# Mutating an antibody against a DUF4286 protein

The target was a DUF4286 domain-containing protein from Flavobacteriaceae, and the binder was an antibody Fv with two chains, VH and VL.

Target sequence: MVIYNVTSNMSQSLEAEWLEWTREHIAQVLGTGLFMDARLTKVLVEEEDSSSTYSIQYKASSRESLDLYYEKYAPSLRKLAYDKFGETVLSFRTELEVIDEYRVHPNLN

Starting antibody: VH: EVTLKESGPALVKPTQTLTLTCTFSGFSLSTTGVGVGWIRQPPGKALEWLANILFNDQKMYNPSLKNRLTISKDTSKNQVVLTMTNMDPVDTATYYCARAILYAFDVWGQGTMVTVSS VL: DIQMTQSPSSLSASVGDRVTITCLASEDILGELAWYQQKPGKAPKLLIYAVSRLQSGVPSRFSGSGSGTDYTLTISSLQPEDFATYYCQQGLFNKFTFGGGTKVEIK

This is the structural model for those sequences.
């Protein structure tokens, strides 16, 4: 299981606008049919420069699906983000592999 | 064999809510990349897409109708349901459900005619 | 929102004619373009998906081409059963837009 993680940092004054825009952006990414789900989270750290940091974790359907996303859709979707926010939102992208998943009551398969 | 069938009322009064059910067989809406969509066609007019629901429960709506539409699925019953509020005579059309694969609707239901009149 | 401008809206042709129908998208649709045929009183039928891929059972006289914003359906030699209305459709990010349709009639 591969997770495509996008971490974004922006000033607190831009946060509300970015959140509104980002919810539509997530819908477009999921609309490609290449991901099982997405999780939008706020990083709970006090930044000295009055900025906020968010993480969006997209669960790719397969390695092949993520590769197709990079090839076909990512250039257009990244351009849309850049056209809207430019350098006022800084983004960092990582790939995560799910090794194991644990629950408080792990009687589920 | 893949089949889809629309069911719902043939006649609706203005302001009422339309509920349409798509019952399908021969495929699963749990399969990665698969979706079901709703398309309508007023008599003598062009096709108009209404809404889609995907295997991952992502829902997409025609922007001009977004505030009137709700789509949902029941994977255990092989059903997709469309609800459209505040019906008007201009919404008189044939309503189709269709399977979505590879950005196209490859199998269509026969359609159901919905007339909205006083 | 992506608009699809289909032209012509109607055309008259004879059996054996080469017919060309065009669709223009308001922005790049990444090759997510399909063509449908519809006869009166019937549901549409998928002819072509992914620009140029023929759906199973579709005769080879139908072909599709194009990229970016410009797309074309061609019927190389029109047959009597091809008199119908044709629609293009884009499906980028699973949000769909149909063209206005092209009615192909007997000359």

The target's site ran from a helix (A27, Q28, L30, G31, T32) through a loop (G33 to F35) into a strand (M36). It also included loop residue S61 and helical residues S65, K72, Y73, S76 and L77.

Numbering is sequential along each chain; antibody residues carry VH or VL, and unprefixed residues are the target's. Each mutant was compared with the parent sequence, the best design up to that point. All structures and outcomes were computed, not measured in an assay.

## VH F55->W

For VH F55->W, the model expected binding to fall sharply. The phenylalanine, in CDR-H2, had rested against G33 and M36, whereas the mutant could not be placed reliably. Glycine lets a ring approach the backbone closely, perhaps leaving too little room for tryptophan.

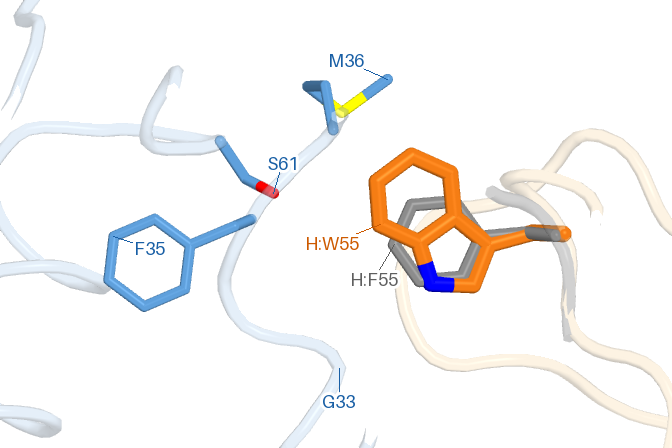
VH F55->W overlaid on the parent pose, with the old side chain gray, the new one orange, and target G33, F35, M36 and S61 blue. The close-ups each come from a single predicted structure, whose polar contacts are dashed; the text goes by what most predictions agree on, which may be fewer bonds.

## VH Y103->Q

Here's what VH Y103->Q did: it raised predicted affinity. In CDR-H3, tyrosine had touched and hydrogen-bonded to Y73. Glutamine bonded to the backbone of target T32 instead, while VL E32 lost its packing against Y73. The flexible amide's backbone bond may have outweighed those losses. This mutant became the parent sequence.

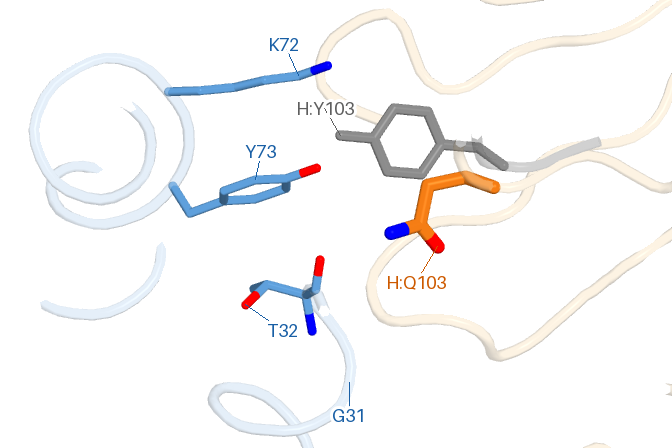
VH Y103->Q beside target G31, T32, K72 and Y73.

## VL F93->L

Against the parent sequence, VL F93->L did far worse in the prediction. This CDR-L3 ring had touched Q28, T32, Y73 and L77, bridging two helical stretches. With leucine, no dependable complex emerged. Although hydrophobic, leucine probably lacked the broad, flat surface to span them.

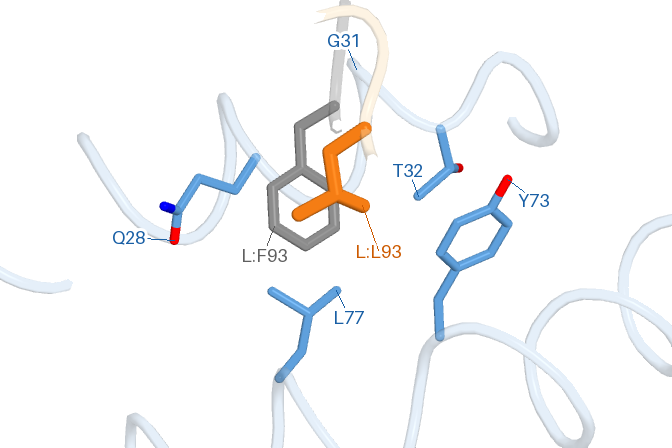
VL F93->L among target Q28, G31, T32, Y73 and L77.

## VL N94->D

With VL N94->D, binding was expected to drop steeply. The CDR-L3 asparagine had hydrogen-bonded to the backbone of G31; the mutant's placement was uncertain. Aspartate has nearly the same shape, but its charged side chain cannot donate a hydrogen bond, a likely drawback beside a backbone carbonyl.

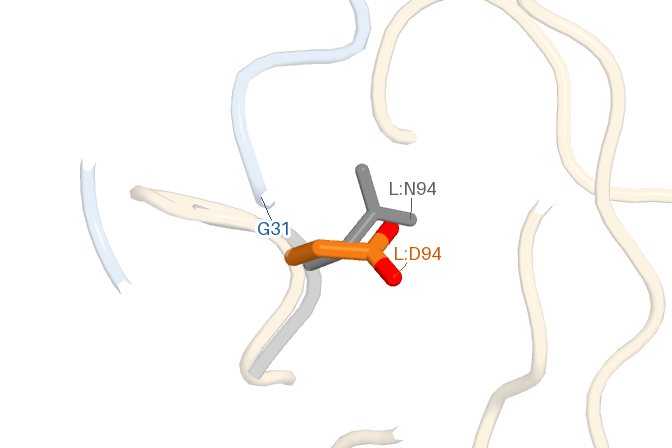
VL N94->D next to target G31.

## VH F55->R and VL F93->W

Together, VH F55->R and VL F93->W greatly lowered predicted affinity. The VH ring had covered G33 and M36, and the VL ring Q28, T32, Y73 and L77. No reliable arrangement replaced those contacts. Added charge, added bulk or both could have been responsible.

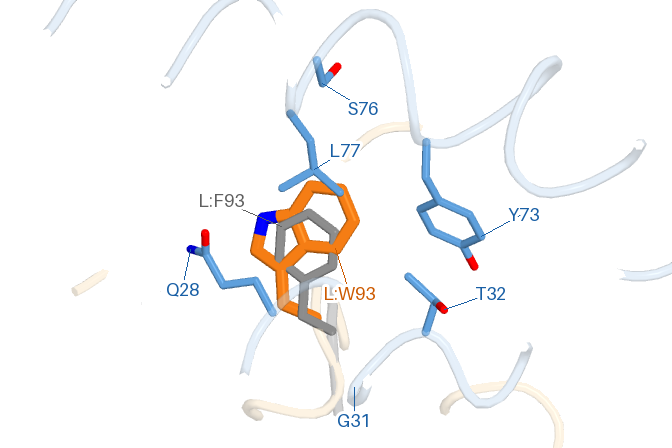
VL F93->W overlaid on the parent pose near target Q28, T32, Y73 and L77.

## VH N56->F and VL E32->V

The mutant combining VH N56->F and VL E32->V ranked far below the parent sequence in modelled binding. The CDR-H2 asparagine had bonded to the backbones of L30 and F35 and touched M36. The CDR-L1 glutamate had formed a salt bridge with K72 and a hydrogen bond with Y73. Neither replacement side chain can make those bonds, which may explain why the model found no convincing fit, though their effects could not be separated.

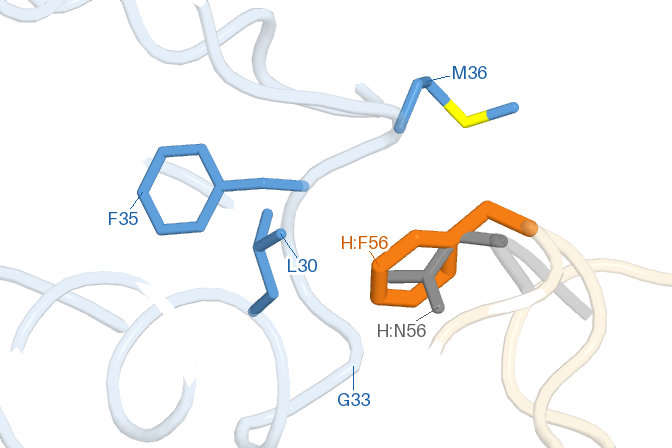
VH N56->F overlaid on the parent pose near target L30, G33, F35 and M36.

## VL E32->L

For VL E32->L, the model expected much weaker binding. Glutamate had lain against K72, paired with its charge and bonded to Y73; the mutant had no trustworthy placement. Leucine offers only nonpolar contact, suggesting that the charge and hydrogen bond mattered here.

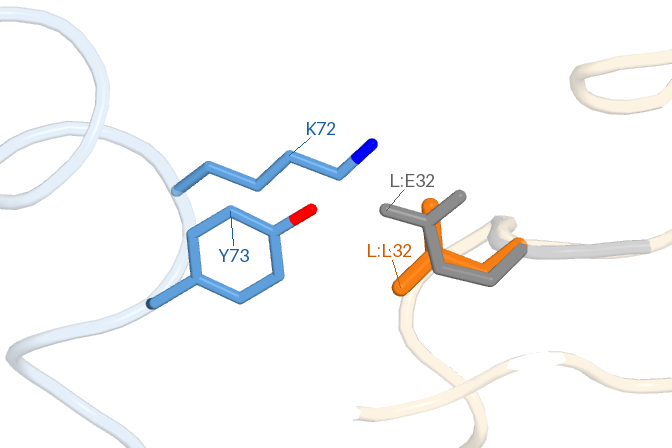
VL E32->L overlaid on the parent pose beside target K72 and Y73.

## VH T32->S and VL E32->S

Here's what VH T32->S with VL E32->S did: it cut predicted affinity sharply. The CDR-H1 threonine had only grazed G33, M36 and S61, while the VL glutamate had engaged K72 and Y73. The new contacts were unresolved. Losing the salt bridge seemed the likelier cause, given VL E32->L, but neither serine was tested alone.

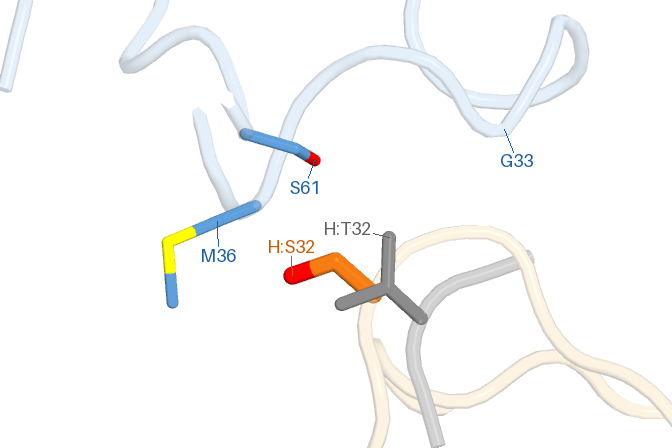
VH T32->S near target G33, M36 and S61.

## VL L92->Y and VL F93->R

Compared with the parent sequence, VL L92->Y plus VL F93->R was predicted to bind far less well. Leucine had leaned on Y73, beside the bridging phenylalanine, and the mutant gave no credible complex. Tyrosine may have crowded this patch, or arginine may have brought charge where a ring fitted better.

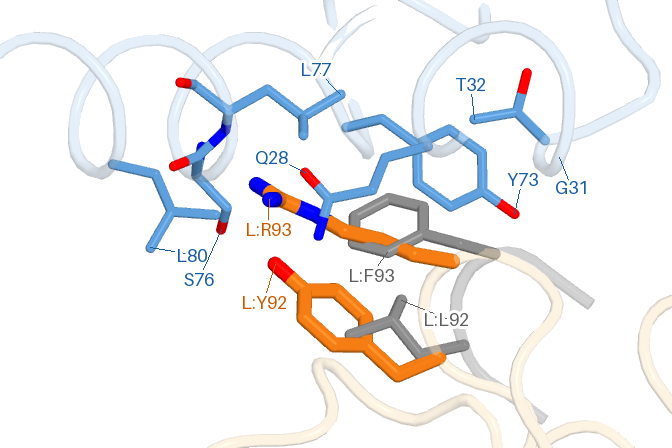
VL L92->Y and VL F93->R overlaid on the parent pose near target Q28, T32, Y73 and L77.

## VH L54->T

For VH L54->T, computed binding fell steeply. This CDR-H2 leucine had sat against G31, and with threonine the model could not position the antibody with confidence. Being shorter and more polar, threonine probably covered the glycine's exposed backbone less well.

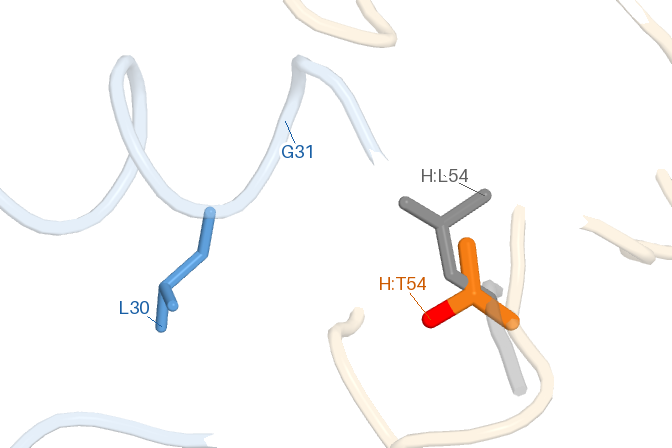
VH L54->T beside target L30 and G31.

## VH Q103->T

The mutation VH Q103->T lowered predicted affinity greatly. Glutamine's bond to the target T32 backbone disappeared, and threonine merely brushed Y73. VH N56 also lost its bond to L30, and VL L92 its contact with Y73. Threonine was plausibly too short to reach the hydrogen-bond partners of either glutamine or the original tyrosine.

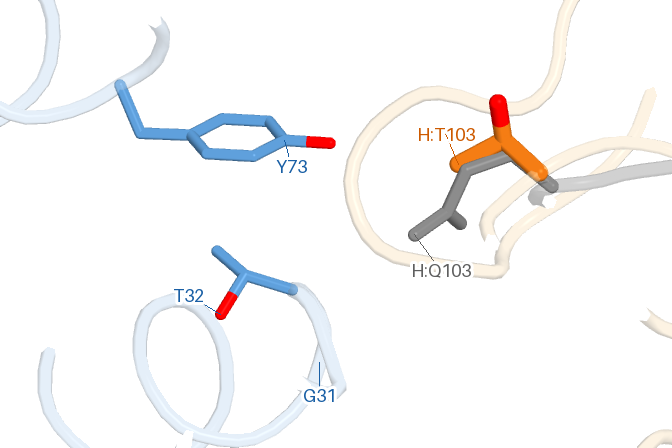
VH Q103->T with target G31, T32 and Y73.

## VH T32->E

Set against the parent sequence, VH T32->E came out ahead in predicted binding. Where threonine had skimmed G33, M36 and S61, glutamate hydrogen-bonded to S61 and S65. Its extra length apparently brought a good acceptor within reach of the serines. The mutation was carried forward.

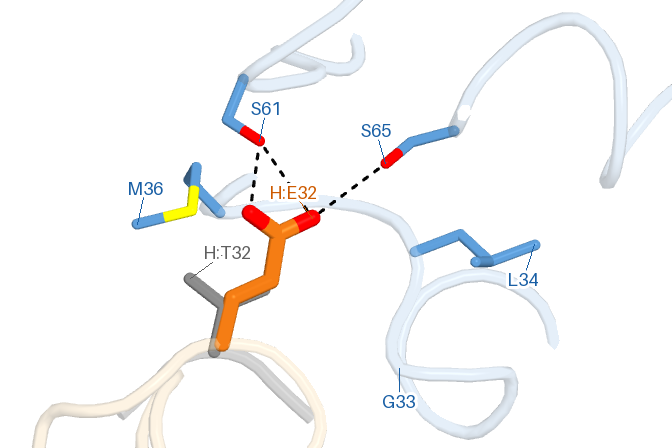
VH T32->E near target G33, L34, M36, S61 and S65.

## VH A104->S and VH F105->L

For VH A104->S with VH F105->L, the model expected binding to rise. Neither CDR-H3 position touched the target consistently before or after, so contacts did not explain the gain. An effect on loop shape was possible, but neither mutation could be credited alone. Both joined the parent sequence.

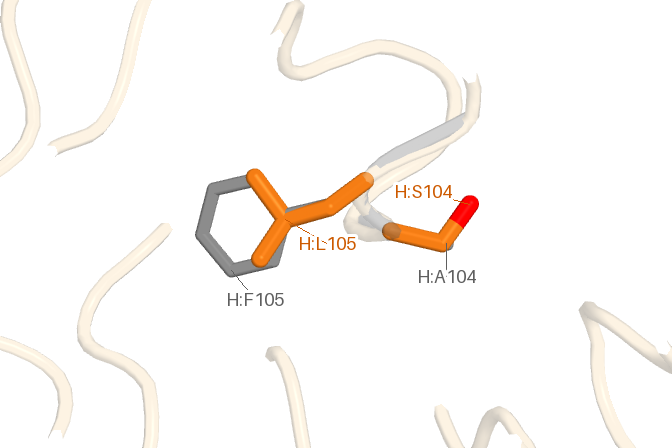
VH A104->S and VH F105->L, with no target residue close enough to draw.

## VH F55->Q

Here's what VH F55->Q did: it sharply reduced modelled affinity. The ring's contacts with G33 and M36 gave way to an uncertain complex. With both larger tryptophan and polar glutamine faring poorly, this spot appeared to prefer a nonpolar group of phenylalanine's size.

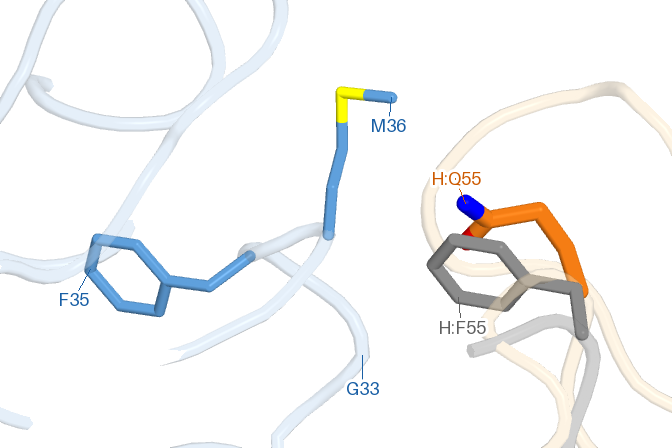
VH F55->Q beside target G33, F35 and M36.

## VH E32->R and VL N94->D

In the prediction, VH E32->R with VL N94->D trailed the parent sequence by a wide margin. Glutamate had bonded to S61 and S65, and asparagine to the G31 backbone; the mutant could not be reliably positioned. VL N94->D had already been very costly alone, so arginine's own effect remained unknown.

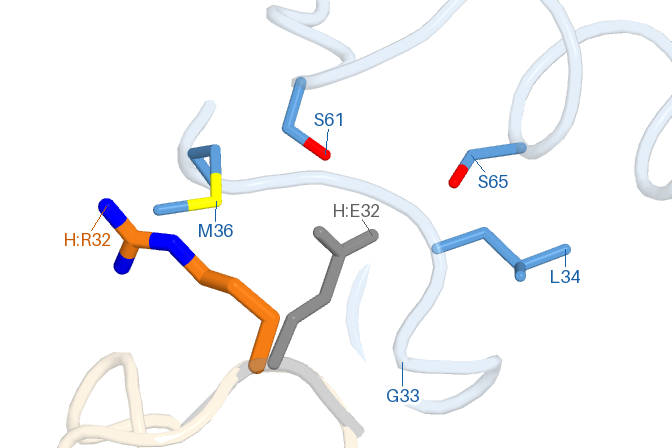
VH E32->R overlaid on the parent pose near target M36, S61 and S65.

## VH Q58->W

With VH Q58->W, binding was expected to fall. Tryptophan kept this CDR-H2 position's contacts with A27 and L30 and added a bond to the A27 backbone. VH E32 also gained packing against S61, and VL F93 against G31. However, VH L54 lost its contact with G31 and VH N56 its bond to L30, suggesting that the bulky ring disturbed more valuable interactions.

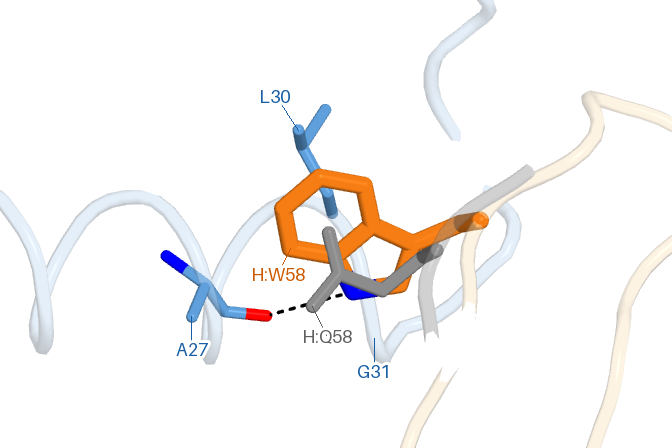
VH Q58->W beside target A27, L30 and G31.

## The final design and what this target wants

The best design carried VH T32->E, VH Y103->Q, VH A104->S and VH F105->L, with VL unchanged. Its predicted binding was far better than the starting antibody's, and its modelled interface was moderately confident.

Final sequence: VH: EVTLKESGPALVKPTQTLTLTCTFSGFSLSTEGVGVGWIRQPPGKALEWLANILFNDQKMYNPSLKNRLTISKDTSKNQVVLTMTNMDPVDTATYYCARAILQSLDVWGQGTMVTVSS VL: DIQMTQSPSSLSASVGDRVTITCLASEDILGELAWYQQKPGKAPKLLIYAVSRLQSGVPSRFSGSGSGTDYTLTISSLQPEDFATYYCQQGLFNKFTFGGGTKVEIK

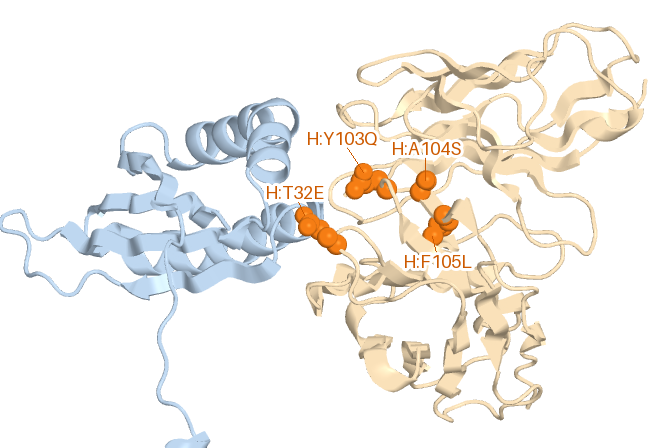
The final complex, with the target pale blue, the antibody pale orange and side chains that differ from the start as orange spheres.

The predictions favored closely fitted nonpolar side chains: leucine at VH 54 against G31, phenylalanine at VH 55 over G33 and M36, and phenylalanine at VL 93 across Q28, T32, Y73 and L77. VL L30 and VL L92 also touched Y73, though neither was mutated alone.

They also favored amides where the target offered backbone: VH N56 for L30 and F35, VL N94 for G31, and VH Q103 for T32. The VH N56 evidence was less direct, since it changed only in a pair. Glutamate suited position 32 of both chains, meeting K72 and Y73 from VL and S61 and S65 from VH. Away from the contacts, VH S104 and VH L105 were preferred together.

The changes to avoid, by these predictions, were resizing either contact phenylalanine, making VH 54 or VH 55 polar, removing the VL E32 charge, putting an acid at VL 94, shortening VH Q103 and adding bulk at VH 58.